The target is Csm3, the RNA-cutting subunit of bacterial type III-A CRISPR complexes. Its site combines a helix carrying Lys64, Arg68, Tyr69 and Arg73 with surrounding loops, including those around Ser33, Pro51, Leu81, Ser98 and Arg142.

Target sequence: MKDENKAGKIRGLLGKFIITGTLRLETGLHIGSSQEFSGIGAVDSVIIRDPVTREPYIPGSSVKGKMRYLLARAYAGSGILGNIEDENECLKRLFGLSGNKIILSRLQFFDLFMTEESKEMLGRLNTDLYYSEIKFENTISRLTSIANPRQIERVPAGTEFEFKLTYNLEDSGELEEDMLNIGFGLRLLEDDYIGGSGTRGYGRIRFSEEFDWQFNDYSALRNETSPEGLEEKGRKSFERGRKGVLE

The starting design is a 71-residue, three-helix minibinder: QNESEREYLEEILESALELIDIFERKKKNGMSEEEREYFYDQIMISFYILKTAYDVEDLEDLRELLREIFQ

This is the structural model for those sequences.
């Protein structure tokens, strides 16, 4: 009975989960580079500088987009991915769909900024650069395929960023599947599913083992009674996904 | 959208197009399955990031090109 009335029925918001933690770099990542020099690793350079504060940060859209791809690839089995509209229904509601059929995304990722502890640590270690270090790296010219050594500004391994996402609960019956896939998506990001090797330029990451959970219950505004234990159900399903227990 | 993020997204697009060019040239000389998967994943991740960041309809021309290239 999920198709309640295609003629315009819009599901209301029952609540919002706010999930916070940290993301740690296991390897260094360079800051906002042109990839004209190397066709390998444009997506591994996910750190850019805020235009006002000059702080390095990771755009939330980069994490969200990569997570969507990894989940889609994991559920597709093999071969070339089809249209995004052919993704399973859970991925469509989590990440949204535009085009002929519009589904609003239930997920919002926030830009990830360094923790205060990491900023203090980097301020002591890299006095000549603002929260970064310089690394020597070869690049490859597109026209010649010849490696060009140069210095690349990089955020070092061990740096932590604040991580935050929100999940809009619209249907309590979908909560467990949605949270399972969110947790699994974070695991796929940690496992570096697409590369799995130390030769990749994209830095390996680890999310915190524990997350802070907040559930804002909006059901009273709709004159509805919220089912009991929604936060615990969501957390348990998320944790199963984080461990890769999908069966 | 701020200018740093816009510049980053433009670099992502340019890198994806360059990866496609490199892939096409290497494909003619034979390519291991591992190399093929690497190029596919890098290009597709770029596509998904761009689609997510711009919140627009599909980049149909790019997606069709990828299907032709990776058949």
């Amino acid at each position: 009975m999920k198709d309640e009335n295609k003629a315009g029925k819009i599901r209301g918001l029952l609540g919002k989960f706010i999930i916070t933690g940290t993301l740690r770099l296991e390897t260094g990542l360079h800051i906002g580079s042109s990839q004209e020099f190397s066709g390998i690793g444009a997506v591994d350079s996910v750190i850019i500088r805020d235009p006002v504060t000059r702080e390095p940060y990771i755009p939330g859209s980069s994490v969200k987009g990569k997570m969507r791809y990894l989940l889609a690839r994991a559920y597709a089995g093999s071969g070339i991915l089809g249209n995004i509209e052919d993704e399973n229904e859970c991925l469509k509601r989590l990440f949204g769909l535009s085009g002929n059929k519009i589904i609003l995304s239930r997920l919002q990722f926030f830009d990830l900024f360094m923790t205060e502890e990491s900023k203090e640590m980097l301020g002591r270690l890299n006095t000549d650069l603002y929260y970064s270090e310089i690394k020597f790296e070869n690049t490859i010219s597109r026209l010649t395929s010849i490696a060009n050594p140069r210095q690349i500004e990089r955020v070092p391994a061990g740096t932590e960023f604040e991580f935050k996402l929100t999940y809009n609960l619209e249907d309590s019956g979908e909560l467990e599947e949605d949270m399972l896939n969110i947790g699994f998506g974070l695991r796929l990001l940690e496992d570096d599913y697409i590369g799995g090797s130390g030769t990749r330029g994209y830095g390996r990451i680890r999310f915190s083992e524990e997350f802070d959970w907040q559930f804002n219950d909006y059901s009273a505004l709709r004159n509805e009674t919220s089912p009991e234990g929604l936060e615990e159900k969501g957390r348990k399903s998320f944790e199963r996904g984080r461990k890769g227990v999908l069966e | 959208q701020n200018e740093s993020e816009r510049e980053y997204l433009e670099e992502i697009l340019e890198s994806a197009l360059e990866l496609i060019d490199i892939f096409e040239r290497k494909k003619k000389n034979g390519m291991s399955e591992e190399e093929r998967e690497y190029f596919y994943d890098q290009i597709m991740i770029s596509f998904y990031i761009l689609k997510t960041a711009y919140d627009v309809e599909d980049l149909e021309d790019l997606r069709e090109l990828l299907r032709e290239i990776f058949q």

All structures and outcomes here are computed and would need experiments to confirm them. Each round changes the binder and compares it with the baseline, the best design up to that point.

## Round 1: E11A

The predicted verdict on E11A is that binding worsens. Binder Glu11, on helix 1, only grazes target Gly32 and Ser33, yet with alanine the complex has no reliable pose. So faint a contact does not explain the loss, and the baseline stays.

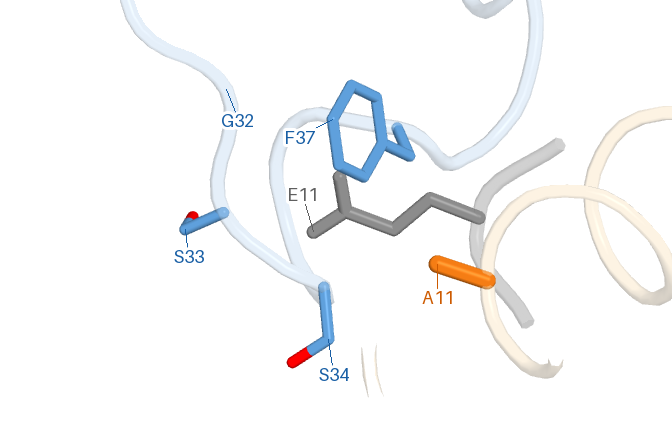
E11A beside target Gly32, Ser33, Ser34 and Phe37, with the old side chain gray, the new one orange and target residues blue. Dashes in these pictures mark polar contacts in a single prediction; only those that persist from model to model count as bonds in the text.

## Round 2: D41R

With D41R, the modelled complex seems far more loosely bound. On binder helix 2, Asp41 hydrogen-bonds to target Tyr69, rests against Tyr69 and Ile194, and forms a salt bridge with Arg73. The variant has no dependable pose, plausibly because arginine brings bulk and positive charge beside target Arg73. Asp41 stays.

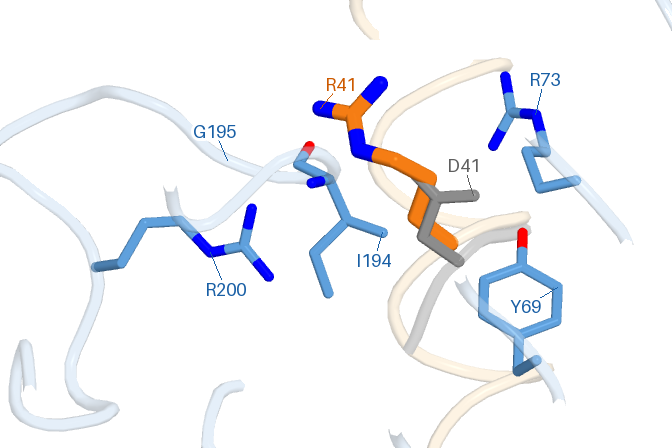
D41R laid onto the earlier pose, near target Tyr69, Arg73 and Ile194.

## Round 3: E18R and Y48H

Set against the baseline, the E18R and Y48H variant is predicted to bind far less well. Binder Glu18 has no lasting target contact, whereas Tyr48, on helix 2, lies against target Gly65, Arg68, Tyr69, Leu81 and Ile84 and hydrogen-bonds to Glu87. No convincing pose emerges. The smaller, more polar histidine may fill this patch poorly, though E18R could share the blame. Both are dropped.

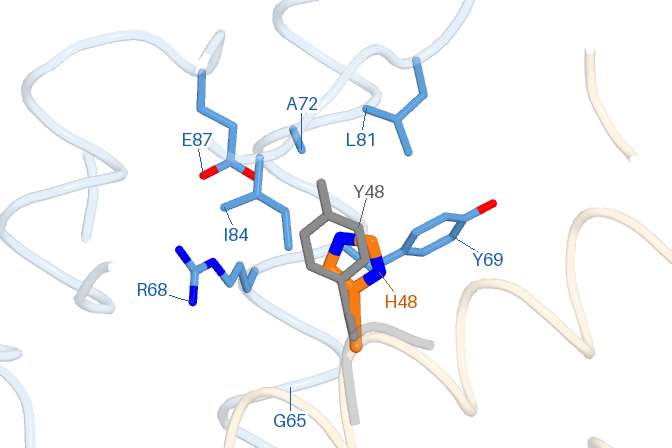
Y48H among target Arg68, Tyr69, Leu81, Ile84 and Glu87.

## Round 4: Y8F

Y8F is predicted to be neutral for binding. Binder Tyr8, on helix 1, contacts target Val46, Ile48 and Pro59 and hydrogen-bonds to Ser62. Phenylalanine gives up that bond but sits against target Ile48, Pro59 and Ser62, while some contacts elsewhere come and go. The hydroxyl appears dispensable as long as the ring remains. The baseline keeps Tyr8.

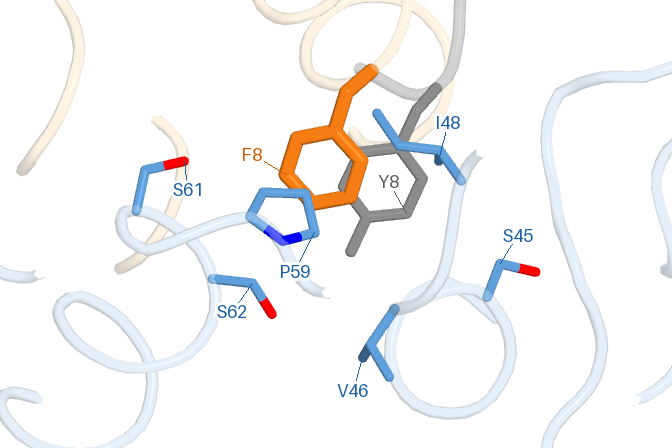
Y8F beside target Val46, Ile48, Pro59 and Ser62.

## Round 5: S15E and K51Y

S15E with K51Y is expected to favor complex formation. On binder helix 2, Lys51 touches only target Ile84, while Tyr51 adds Arg68, Leu97 and a hydrogen bond to the Ser98 backbone. On helix 1, position 15 trades faint contact with target Gly39 and Ala42 for faint contact with Ser33 and Ser34.

The pose shifts, and binder Gln42 and Thr52 gain hydrogen bonds to target Tyr193 and Arg68, while binder Arg63 pairs with target Glu85. A few helix 1 contacts are lost. Tyrosine suits a spot offering both nonpolar surface and a backbone partner, but its share of the gain is not isolated. Both changes enter the baseline.

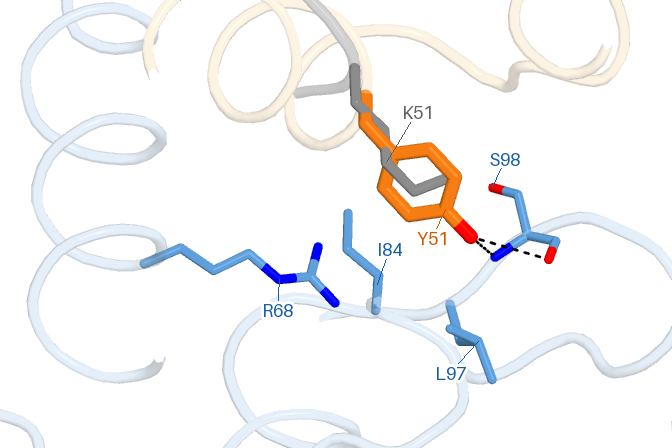
K51Y beside target Arg68, Ile84, Leu97 and Ser98.

## Round 6: Y40L and D55R

For Y40L with D55R, predicted binding holds steady. In this pose binder Tyr40 only brushes target Leu81, and binder Asp55, in a loop, only brushes target Ser98. Neither replacement keeps a stable contact, so little seems to be at stake. Neither is kept.

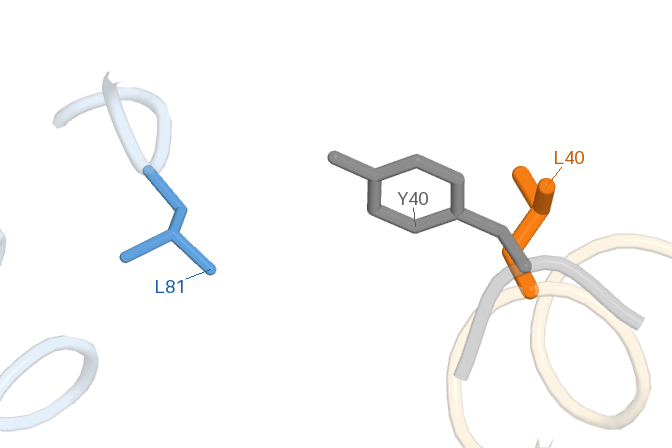
Y40L near target Leu81.

## Round 7: S4R

With S4R, the modelled complex seems more tightly bound. Binder Ser4, near the start of helix 1, touches target Pro51 and hydrogen-bonds to Tyr57. Arginine lies along target Asp50, Pro51, Tyr57 and Phe113 and forms salt bridges with Asp50 and Asp111. Its length and charge probably both help, covering the rings while reaching acids that serine leaves unpaired. S4R joins the baseline.

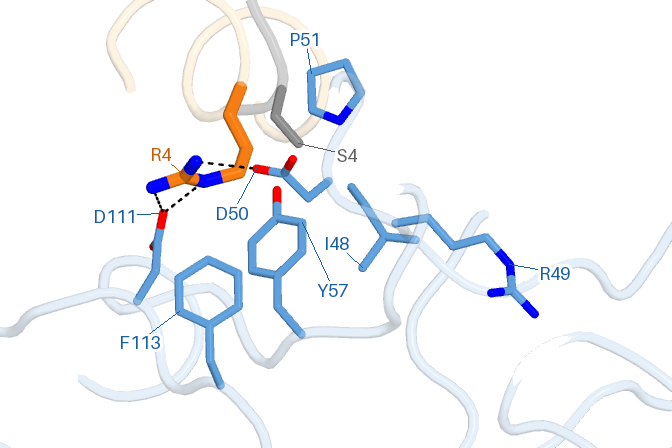
S4R among target Asp50, Pro51, Tyr57, Asp111 and Phe113.

## Round 8: E11M and Y54W

The E11M and Y54W variant is computed to bind better than the baseline. Binder Met11 settles against target Gly32 and Ser33, which glutamate only skims, and binder Glu15 gains contact with target Ser34. In the binder's loop, Tyr54 just reaches target Ser98, and Trp54 has no persistent contact.

A long, uncharged side chain may fit the target loop better, which would also agree with alanine's poor showing in round 1. The changes are not separated, and both carry forward.

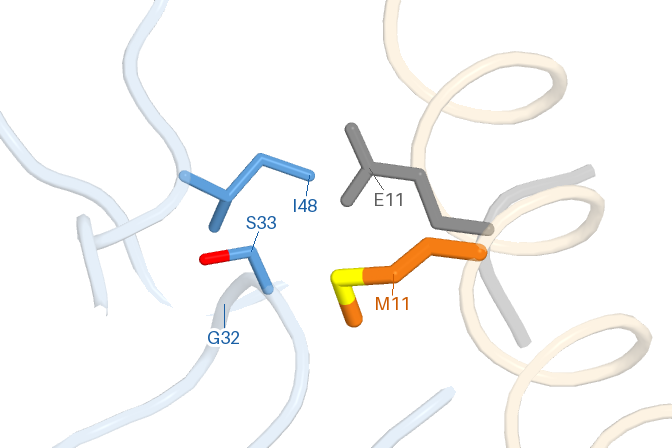
E11M beside target Gly32, Ser33 and Ile48.

## Round 9: M11F and D41E

Together, M11F and D41E are predicted to be neutral for binding. Binder Phe11 extends methionine's contact to target Ser34, and binder Glu7 picks up target Gln35, but binder Glu15 loses its hold on Ser34. Binder Glu41 rests on target Tyr69 without aspartate's hydrogen bond to it or salt bridge to Arg73.

Gains and losses may cancel. The result also suggests that losing the salt bridge is not the whole explanation for round 2. The baseline is unchanged.

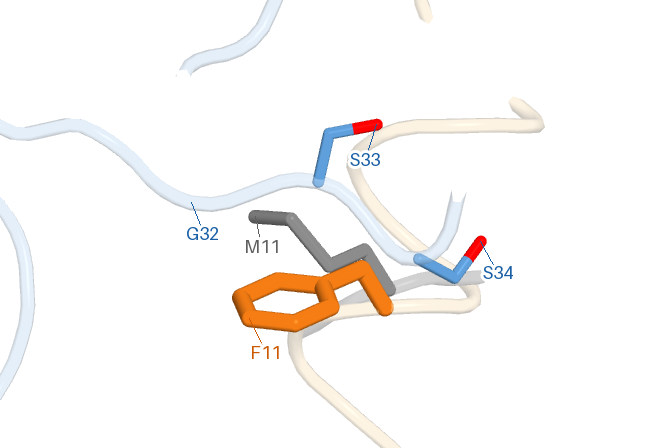
M11F beside target Gly32, Ser33 and Ser34.

## Round 10: I22E

I22E is expected to leave complex formation unaffected. Binder Ile22, on helix 1, leans on target Leu143, and glutamate makes no lasting contact. Binder Phe39 also leaves target Leu143, and binder Glu15 leaves target Ser34. These contacts appear to contribute little here. Ile22 stays.

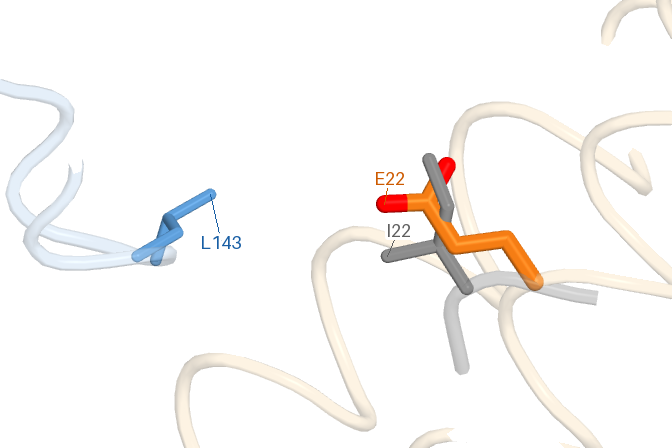
I22E near target Leu143.

## Round 11: Y40I and I49W

The predicted verdict on Y40I with I49W is much worse binding. Binder Tyr40 is marginal at target Leu81, but Ile49, on helix 2, fits against target Ser62 and Gly65. The variant has no reliable pose. Tryptophan is probably too large for a spot so close to the target's helix backbone. Leucine was tolerated at position 40 in round 6, which points toward I49W without clearing Y40I. Both are discarded.

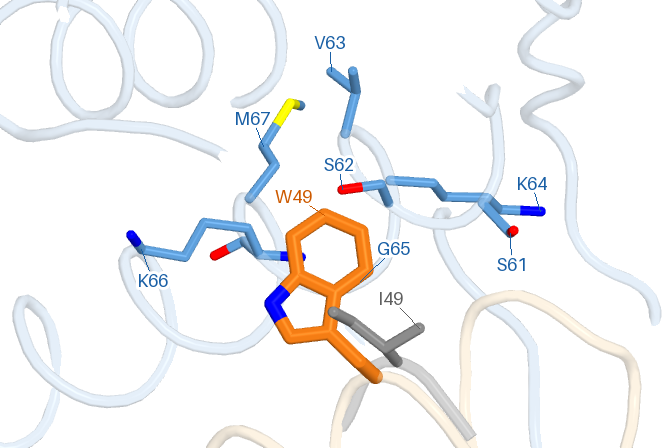
I49W laid onto the earlier pose, near target Ser62, Gly65 and Lys66.

## Round 12: L19A and V56A

With L19A and V56A, the modelled complex seems far more loosely bound. Binder Leu19, on helix 1, touches target Leu143, and Val56, on helix 3, touches target Ser98. Neither alanine keeps its contact. The pose shifts, and binder Arg4, Tyr8 and Met11 lose target Phe113, Ile31 and Ser33, respectively.

The larger side chains may brace the interface or the binder's own fold, though their roles cannot be told apart. The baseline keeps both.

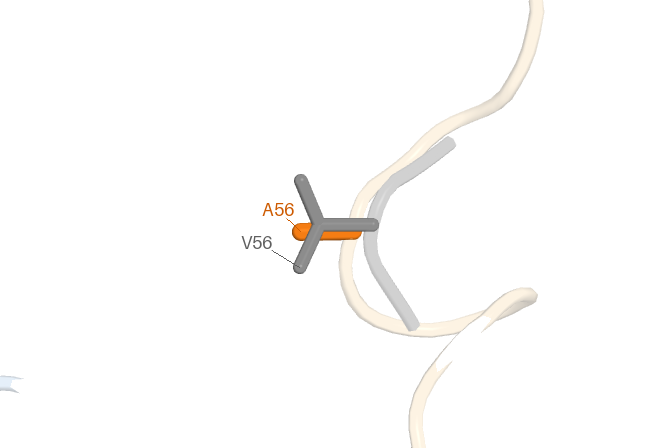
V56A with the old binder laid onto the new pose, and no target residue close enough to draw.

## Round 13: Y38W and L65R

Against the baseline, the Y38W and L65R variant has superior predicted binding. On binder helix 2, Tyr38 contacts target Arg142, Leu143 and Thr199, while Trp38 contacts only Arg142. Position 65, on helix 3, has no regular target contact as either residue. An indole can pair well with arginine, but the contacts do not account for the gain or show which change supplies it. Both enter the baseline.

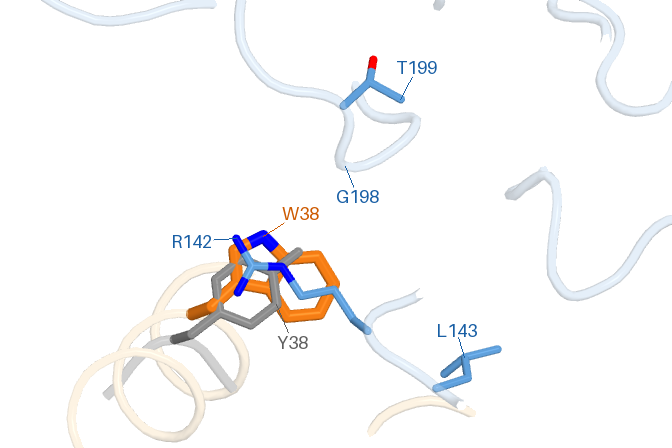
Y38W beside target Arg142, Leu143 and Thr199.

## Round 14: I22E

Applied to the updated baseline, I22E is predicted to be neutral for binding. Binder position 22 again loses target Leu143. Elsewhere, binder Asp41 and Gln42 gain contact with target Tyr69 and Ser197, and binder Val56 loses target Gly99. The isoleucine contact still looks optional, but the change is not adopted.

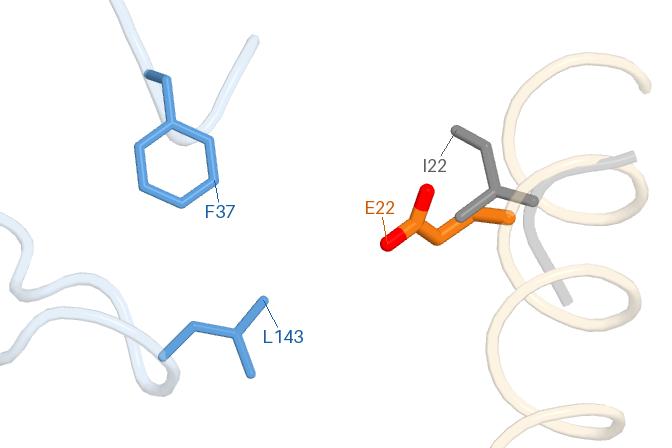
I22E near target Phe37 and Leu143.

## Round 15: E35D and F39L

E35D with F39L is expected to leave complex formation much as it is. Both sit on binder helix 2. Glu35 grazes target Arg142 and Ser145, whereas Asp35 forms a salt bridge with Arg142. Position 39 moves its light touch from target Arg142 to Leu143, which binder Lys26 now contacts too. The new ion pair may be too exposed to water to add much. The baseline stands.

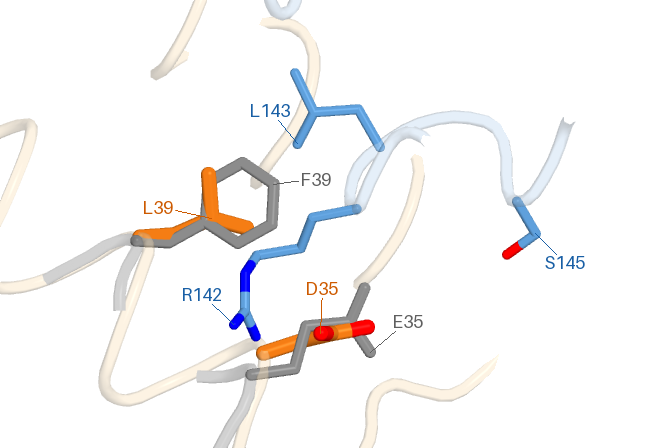
E35D and F39L near target Arg142, Leu143 and Ser145.

## Round 16: W38Q and Y48M

For W38Q with Y48M, predicted binding worsens sharply. Binder Trp38 lies on target Arg142, and binder Tyr48 is surrounded by target Arg68, Tyr69, Ala72, Leu81 and Ile84. With both rings gone, no dependable pose is found. As in round 3, replacing Tyr48 accompanies a large loss, suggesting that the patch needs a broad ring, although neither round changes it alone. Both changes are dropped.

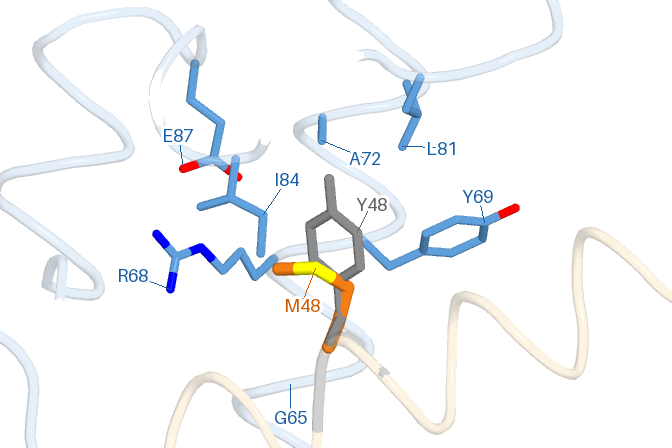
Y48M laid onto the earlier pose, among target Arg68, Tyr69, Ala72, Leu81 and Ile84.

## Round 17: L13K and I22E

With L13K and I22E, the modelled complex seems just as tightly bound. Binder position 13, on helix 1, makes no steady contact before or after. Binder Glu22 gives up target Leu143 and only skims Phe37 and Gly39, while binder Glu15 loses contact with target Ser34. Both positions seem to accept charge, and neither change is kept.

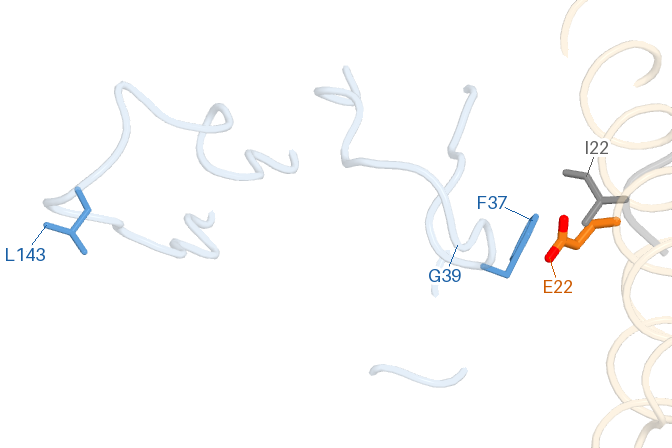
I22E near target Phe37, Gly39 and Leu143.

## Round 18: M44F

Compared with the baseline, the M44F variant has inferior predicted binding. Binder Met44, on helix 2, rests on target Tyr69. Phenylalanine adds target Leu81, and binder Asp41 gains contact with Tyr69, but binder Tyr40 loses both its contact with target Ile80 and its hydrogen bond to the Leu81 backbone. The rigid ring may crowd a space that flexible methionine shares more easily. Met44 stays.

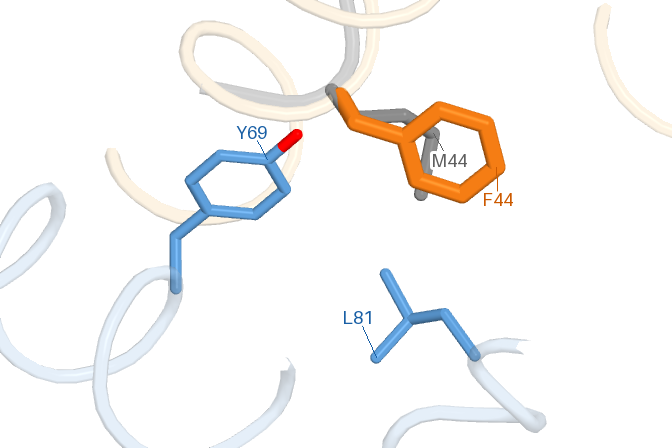
M44F beside target Tyr69 and Leu81.

## The resulting design

The best design is the one from round 13, carrying S4R, E11M, S15E, Y38W, K51Y, Y54W and L65R. It is predicted to bind far better than the starting design, and its modelled interface is well defined.

Final sequence: QNEREREYLEMILEEALELIDIFERKKKNGMSEEEREWFYDQIMISFYILYTAWDVEDLEDLRERLREIFQ

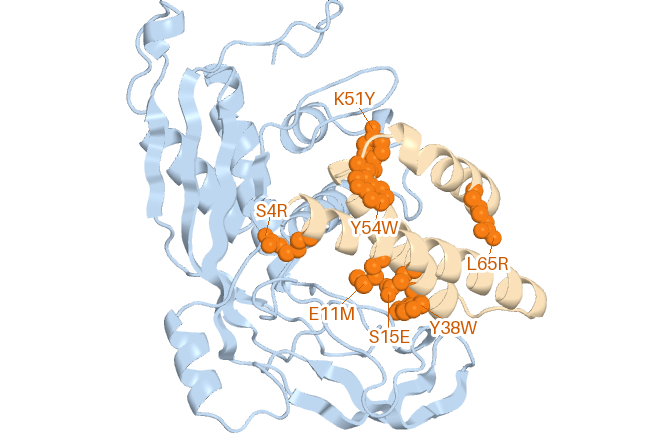
The whole final complex, with the target pale blue, the binder pale orange and side chains that differ from the start as orange spheres.

## What the target wants

The predictions favor binder helix 2 lying along the target's helix. At its center they favor Tyr48 in the patch between target Arg68, Tyr69 and Ile84, a flexible Met44 on target Tyr69, and a compact Ile49 over target Ser62 and Gly65. Binder position 41 suits an acid near target Arg73. Tyr51, reaching target Leu97 and Ser98, and Trp38, on target Arg142, belong to favorable pairs of changes, so their individual value is less certain.

On binder helix 1, the clearest predicted gain comes from Arg4, which pairs with target Asp50 and Asp111. Position 8 accepts tyrosine or phenylalanine against target Ile48 and Pro59, and position 11 appears to prefer a sizeable nonpolar side chain against target Gly32 and Ser33. Binder position 22 tolerates glutamate, and a salt bridge from position 35 brings no evident benefit.

The predictions argue against alanine at binder position 11, arginine at 41 and phenylalanine at 44. On the evidence of paired changes, they also discourage replacing Tyr48, putting tryptophan at 49, and trimming Leu19 and Val56 together.